An arginine on the helix of this target, an antibiotic biosynthesis monooxygenase from Nocardiopsis, sits amid acidic side chains of the starting design, a 73-residue minibinder.

Target sequence: MAAETTTQRFAYVLTLQFPMGGMNHFISEATGILDVPTGHSRHVVYQEIRQSMINQAHRQGPAGPPSTIFFDLAPDTL

Starting binder: SLEEFIRREKKDIKDLIKIMYDMKKEEKERKLKEFEEVAKNSSDEKEIRKKADEVLNYFYSQPPFSGIKFYYN

Predicted complex (target, then binder):
Amino acid sequence: MAAETTTQRFAYVLTLQFPMGGMNHFISEATGILDVPTGHSRHVVYQEIRQSMINQAHRQGPAGPPSTIFFDLAPDTL
Amino acid sequence: SLEEFIRREKKDIKDLIKIMYDMKKEEKERKLKEFEEVAKNSSDEKEIRKKADEVLNYFYSQPPFSGIKFYYN
Repeated sequence: MAAETTTQRFAYVLTLQFPMGGMNHFISEATGILDVPTGHSRHVVYQEIRQSMINQAHRQGPAGPPSTIFFDLAPDTL
Repeated sequence: SLEEFIRREKKDIKDLIKIMYDMKKEEKERKLKEFEEVAKNSSDEKEIRKKADEVLNYFYSQPPFSGIKFYYN
């Protein structure tokens, strides 16, 4: 439903570390601005961003389950 | 199988769509349909993957979204 279009603007950073077999790994970082519907769950936003990053990593090559190095989701105002 | 390959490619698109809160529903549907048309008419996994990448890159290139970056050690 789009009756109430109240959103709040957030800046986010999510940094994941993916194992690549053996002792190798790589770091993936997503950042940007999201206009999130008011009352939407911070955890759900995290899970959705994380899943998209996992999907993208798997498109690049074999990668194991990632570890979350850093997550921030905060209003895009000071 | 080709069907399973297509399903996985489509899932990546659908997962990204979930975080495109600002984008109009019609635009999301149009881009998904663009992928589905290629997948319906092709038996070439490379062609299908290329179209999925084009759709994903379209979403990642939107002005309010910085995209995903990879850093290798």

That arginine is R59. It forms salt bridges with E9 and D12 on the binder's first helix and D53 on its third. Further along, the first helix lies against target E48, I49, Q51 and N55, while the binder's C-terminal strand pairs with the target strand around I27 and E29. All structures and changes in binding described here come from computation, with nothing measured at the bench.

Substitutions are always in the binder, and each candidate is compared with the incumbent, the best design so far.

## Candidate 1

With Y21→N and N73→Q, the design is a far poorer predicted binder. Loop residue Y21 originally rests against target L34 through P37 and H40 and hydrogen-bonds to E48, while terminal N73 meets target H25. The variant cannot be placed reliably. Losing the broad tyrosine ring is the likelier cause, although the substitutions are not separated.

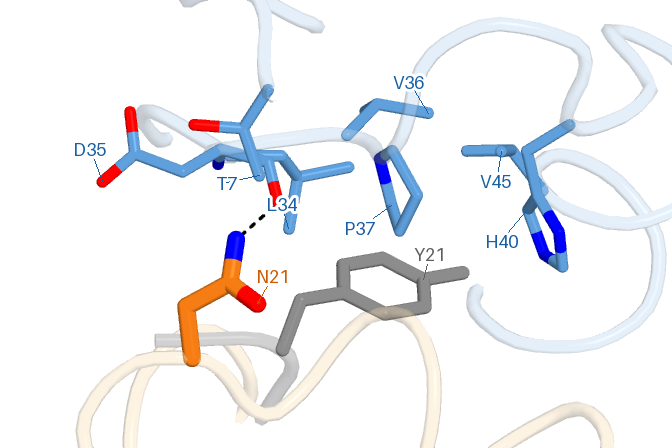
Y21→N, with the old side chain gray, the new one orange, and target residues including L34, V36, P37 and H40 blue. Here and below, any dashes link polar atoms that lie close in one sampled model; the text follows the consensus of the predictions, so the two can differ.

## Candidate 2

D12→W with I19→H makes the modelled interface deteriorate sharply. In the incumbent, D12 touches target N55 and pairs with R59, and I19 lies against target E48 and I49. No dependable binding mode emerges, plausibly because tryptophan removes a complementary charge while histidine brings a polar ring to an aliphatic contact.

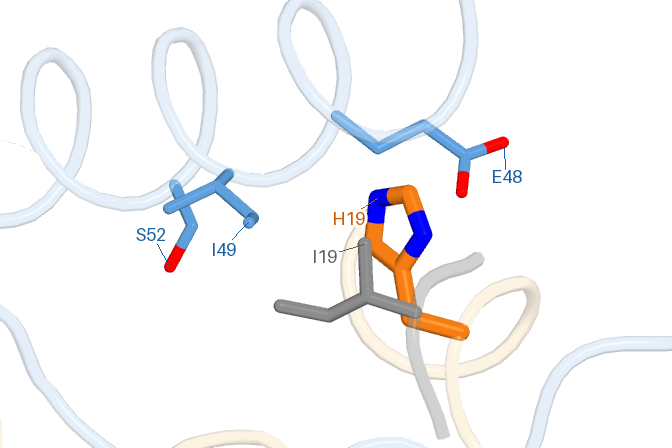
I19→H beside target E48, I49 and S52.

## Candidate 3

The L56→R variant is expected to be a much weaker binder. L56, on the third helix, leans against target R59, and with arginine there the binder's placement becomes uncertain. Replacing a nonpolar support with a positive charge probably repels R59.

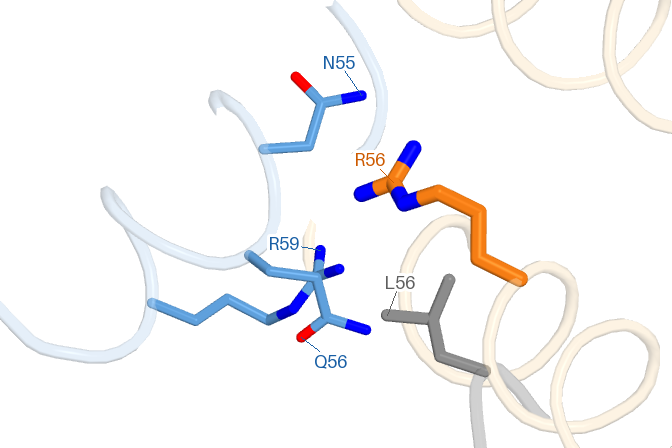
L56→R near target N55, Q56 and R59.

## Candidate 4

Y60→H and F70→Y leave predicted binding about unchanged, so the incumbent stays. On the strand, tyrosine keeps the contacts of F70 with target F26 and S28 but loses Q56, A57 and Q60. On the third helix, Y60 only grazes target S52 and Q56, and histidine grazes Q56 alone. Binder G67 gains a backbone hydrogen bond with target T31, perhaps offsetting the losses.

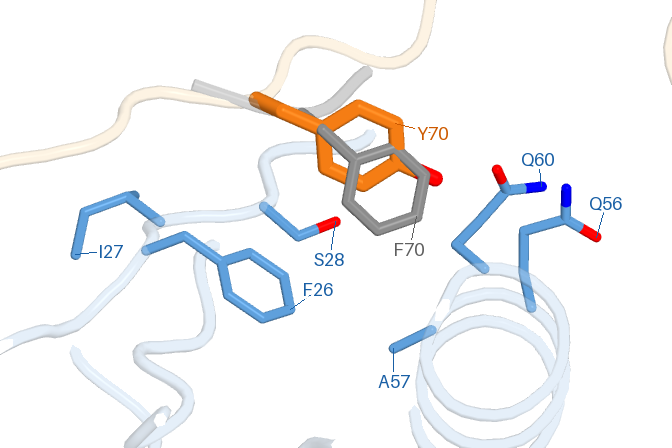
F70→Y among target F26, S28, Q56, A57 and Q60.

## Candidate 5

Combining D12→N with F70→L gives a poorer predicted binder. Asparagine still touches target N55 but cannot form the salt bridge to R59. Leucine retains target F26 and S28 while giving up Q56, A57 and Q60. The tyrosine variant sheds those contacts too, so the missing charge or aromatic ring seems the better explanation.

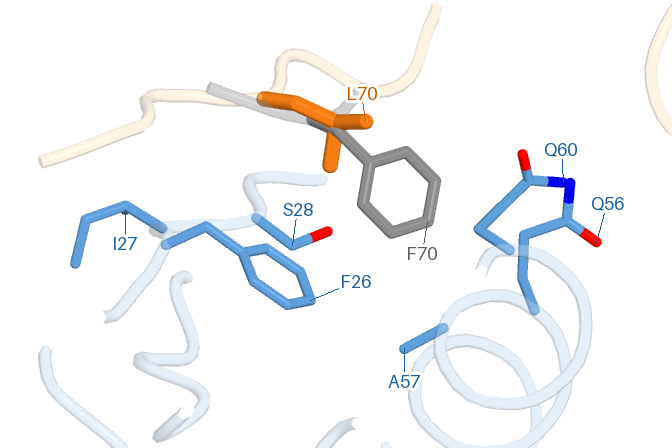
F70→L with target F26, S28, Q56, A57 and Q60.

## Candidate 6

Under R49→W and Y60→Q, the modelled interface deteriorates badly. R49, on the third helix, touches target R59 despite their like charges, whereas Y60 has only glancing contacts. Removing the repulsion might seem helpful, but the variant has no trustworthy pose, and the contacts cannot tell us which substitution does the harm.

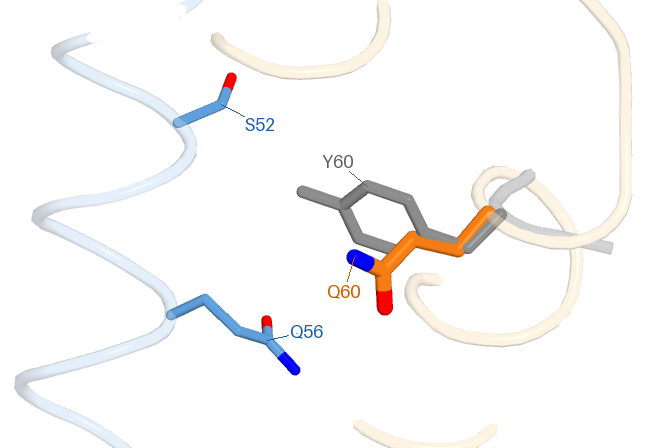
Y60→Q, laid onto the incumbent's pose, beside target S52 and Q56.

## Candidate 7

I19→V yields a far better predicted binder and becomes the incumbent. Valine keeps the contacts with target E48 and I49, and binder Y60 now hydrogen-bonds to the backbone of target S52. A branched hydrophobic side chain one carbon smaller may let the binder settle more comfortably against the target helix.

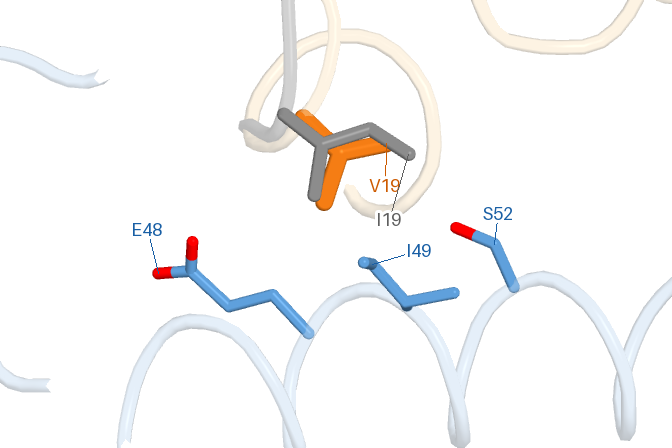
I19→V against target E48, I49 and S52.

## Candidate 8

Adding E9→A and F70→V to the V19 design is expected to make a much weaker binder. Alanine loses the salt bridge to target R59. Valine reaches only target F26, where F70 also meets S28 and Q56. Binder D12 and R49 lose their bonds to R59 as well, and new contacts, including a hydrogen bond from binder N57 to R59, apparently fail to compensate.

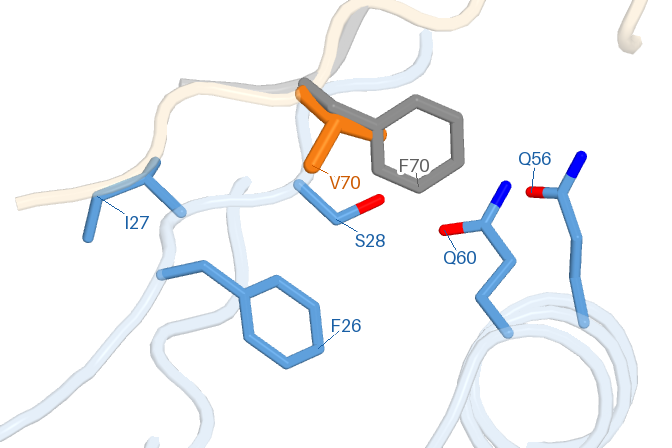
F70→V near target F26, S28 and Q56.

## Candidate 9

The modelled interface deteriorates greatly with L16→F and Y60→M. On the first helix, phenylalanine presses against target S52, which leucine only brushes. Methionine preserves the contact with target Q56 but lacks the hydroxyl to bond to the S52 backbone. Crowding, the lost bond or both could be responsible.

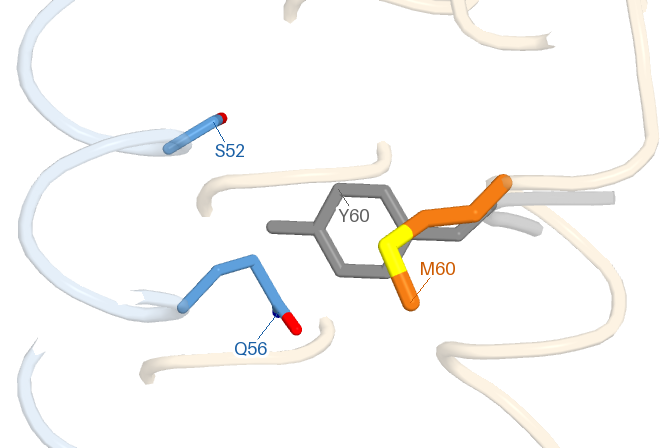
Y60→M beside target S52 and Q56.

## Candidate 10

E9→L alone produces a far poorer predicted binder. Leucine makes no lasting target contact, and the salt bridges from both E9 and D12 to target R59 disappear, along with binder R49's hydrogen bond to its backbone. Binder N57 again picks up R59. With alanine showing the same pattern, E9 seems to hold the arginine where its other partners can reach it.

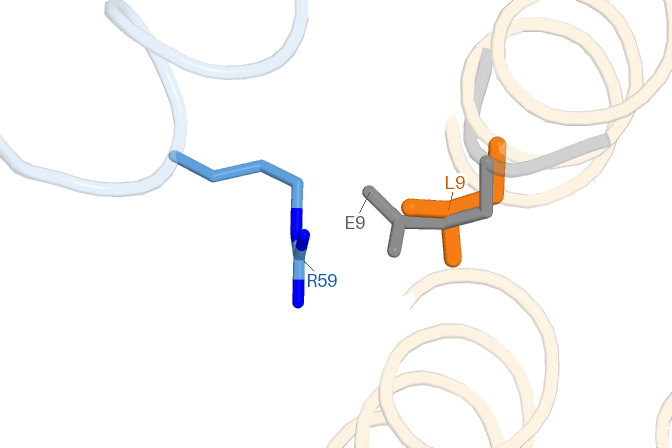
E9→L and target R59.

## Candidate 11

A design carrying D12→E and V19→N is expected to be a far weaker binder. Glutamate preserves the contacts with target N55 and R59, but asparagine exchanges valine's packing against target E48 and I49 for faint contact with L34 and E48. Binder D15 also loses its hydrogen bonds to target S52 and N55. Suspicion falls on the polar residue at 19, though it is not tested alone.

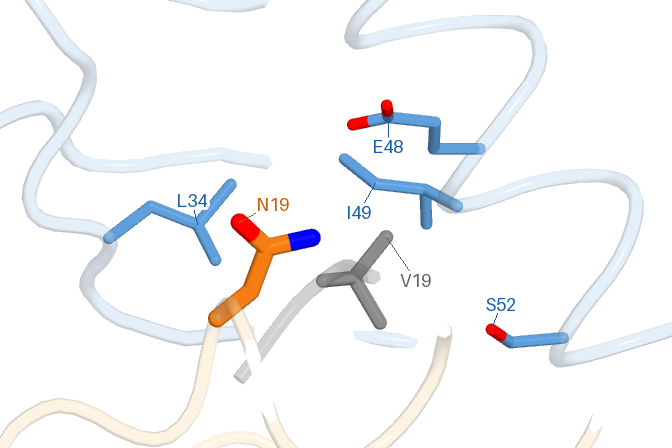
V19→N among target L34, E48, I49 and S52.

## Candidate 12

With Y60→H by itself, the modelled interface deteriorates severely. Histidine only skims target S52 and Q56, the hydrogen bond to the S52 backbone goes, and the binder shifts, also losing the bond from its D15 to S52. Candidate 4 tolerates this substitution alongside F70→Y, perhaps because Y60 in that background has no hydrogen bond to lose.

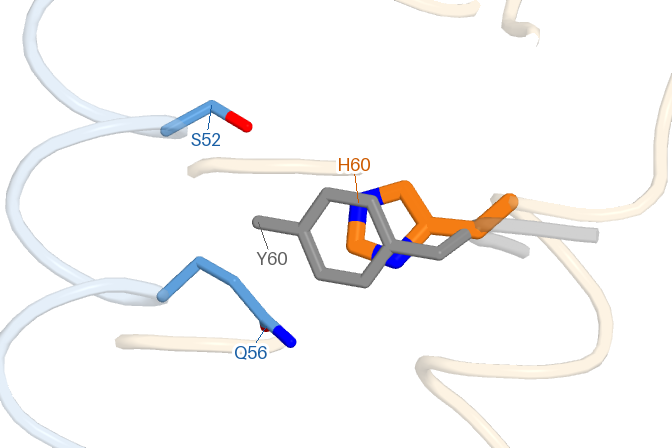
Y60→H next to target S52 and Q56.

## Candidate 13

K18→G makes a poorer predicted binder. Lysine lies along target E48, a suitably acidic neighbour, which glycine hardly reaches. Glycine may also loosen the end of the first helix.

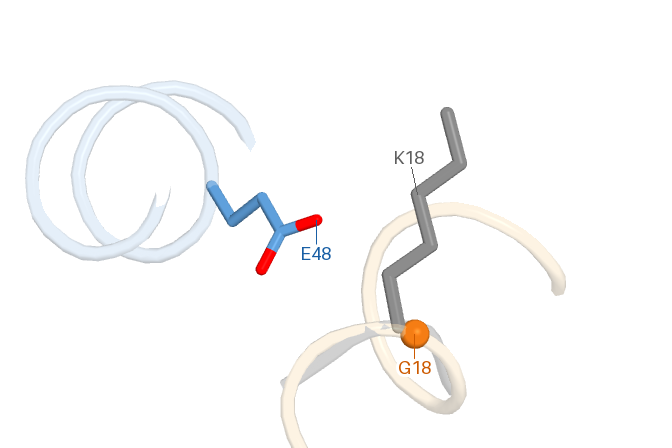
K18→G opposite target E48.

## Candidate 14

Together, D15→E and F65→V are expected to give a much weaker binder. D15, on the first helix, hydrogen-bonds to target S52 and N55, while loop residue F65 lightly touches target Y12 and I49. The variant's position is too uncertain to reveal what replaces these contacts.

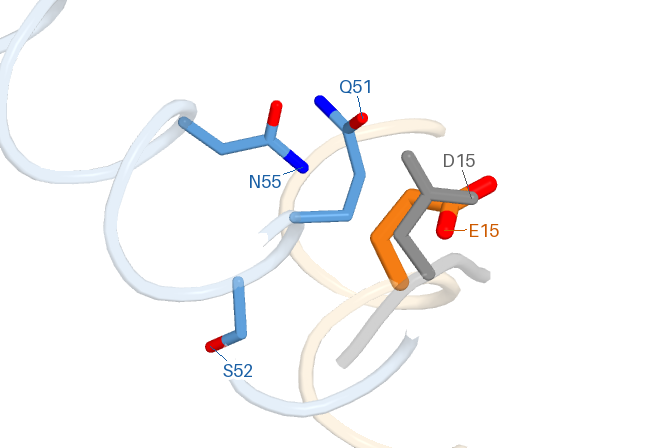
D15→E near target Q51, S52 and N55.

## Candidate 15

On its own, D15→E gives a poorer predicted binder. Glutamate keeps the hydrogen bond to target N55, but the backbone hydrogen bond with S52 is lost, suggesting that the shorter acid suits the spacing. The milder decline implies that F65→V adds to the damage in the previous candidate.

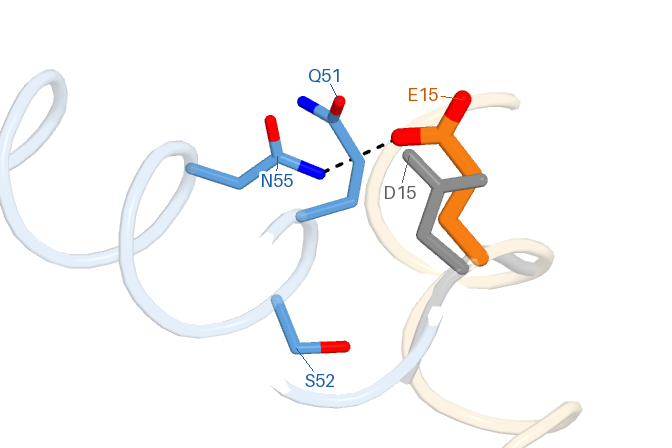
D15→E with target Q51, S52 and N55.

## Candidate 16

E29→K and P64→N cause the modelled interface to deteriorate steeply. Binder E29, on the second helix, has no persistent target contact. Loop residue P64 nestles against target Y12 and L34, with a backbone hydrogen bond to Y12. No reliable pose remains, which could reflect either a disturbed loop or the charge reversal.

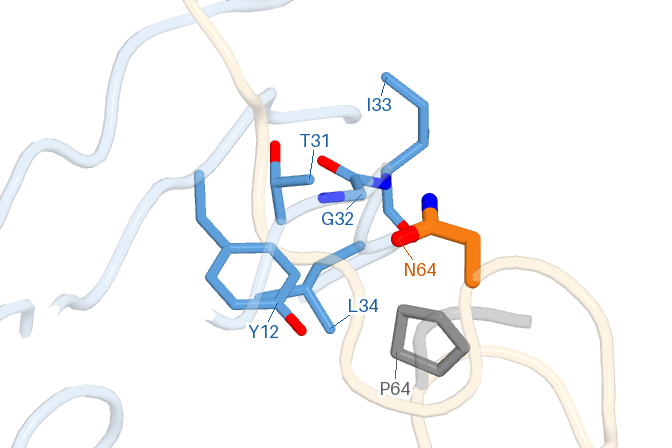
P64→N, laid onto the incumbent's pose, near target Y12, I33 and L34.

## Candidate 17

The N41→K variant is expected to be a weaker binder. Neither side chain at this second-helix position holds any stable contact with the target, so the contacts leave the result unexplained.

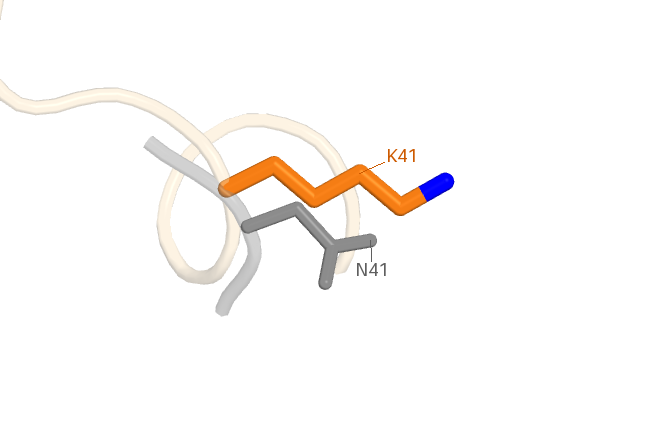
N41→K, with no target residue close enough to draw.

## Candidate 18

When K69→L joins N73→E, the modelled interface deteriorates. K69 and N73 make backbone-to-backbone hydrogen bonds with target E29 and H25, respectively. Both give way to marginal contacts, and binder I68 leaves target A30. Side chains can apparently influence strand pairing even when the bonds belong to the main chain.

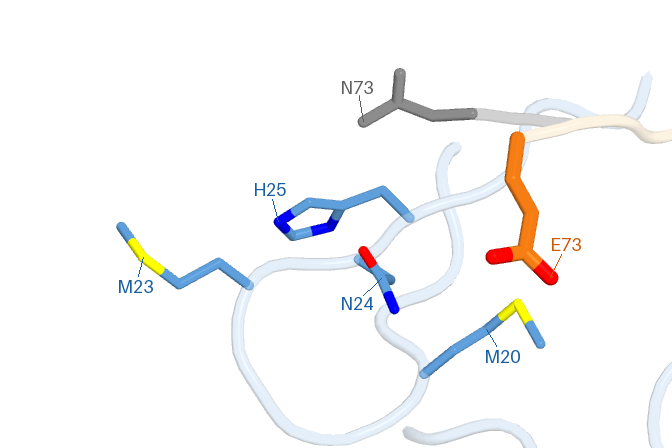
N73→E beside target M20, M23, N24 and H25.

## Candidate 19

K24→P with P64→A gives a better predicted binder, and both are kept. Loop position 24 has no lasting target contact before or after. Alanine gives up proline's packing against target Y12 and L34 but retains the backbone hydrogen bond to Y12. Binder P63 gains a backbone bond with target I33, F65 replaces I68 against target A30, and D15 meets target Q51. Alanine may let its loop align with the target strand, or proline may steady the other loop; their effects are not separated.

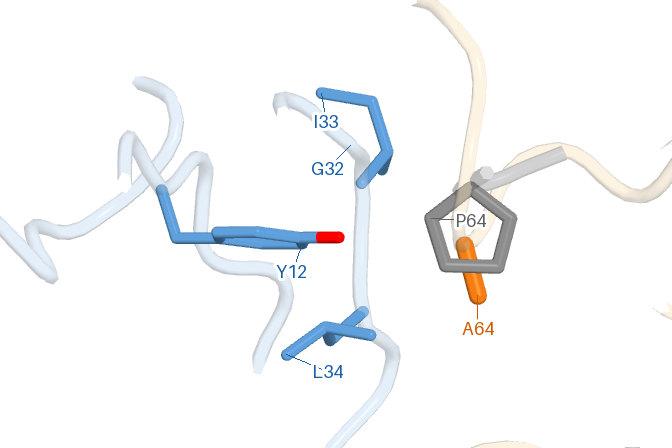
P64→A with target Y12, G32, I33 and L34.

## The resulting design

The best design overall is candidate 19, which carries I19→V, K24→P and P64→A and is expected to be a much stronger binder than the start.

Final binder: SLEEFIRREKKDIKDLIKVMYDMPKEEKERKLKEFEEVAKNSSDEKEIRKKADEVLNYFYSQPAFSGIKFYYN

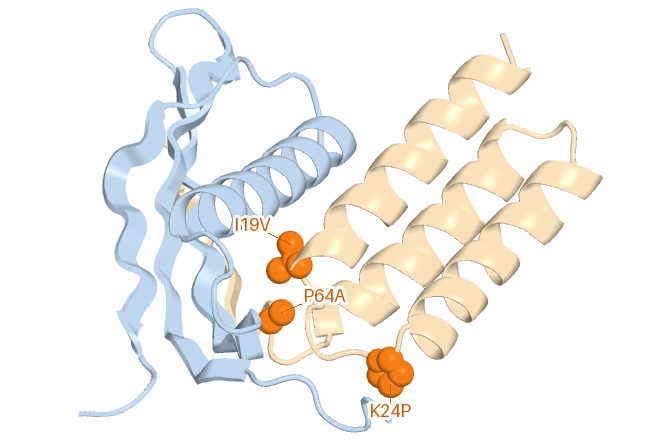
The final complex, with the target pale blue, the binder pale orange, and the side chains that differ from the start as orange spheres.

## What the target wants

The predictions favor an acidic surround for target R59, formed by binder E9, D12 and D53, with nonpolar L56 alongside. Along the rest of the target helix they prefer a short acid at binder position 15, lysine over glycine at 18, compact hydrophobic valine at 19, and a tyrosine at 60 that reaches the backbone of target S52. Binder Y21 covers the patch around target V36 and P37 and appears worth keeping.

The target strand calls for backbone pairing with binder residues 63 to 73. Here the predictions favor an aromatic ring at 70 against target F26, phenylalanine at 65, and alanine at 64, at least together with proline at 24.

They disfavor removing acids near target R59, placing a positive charge at binder position 56, and changes that loosen the strand pairing. Polar residues at 19 also look unsuitable, although each is tried only alongside another substitution.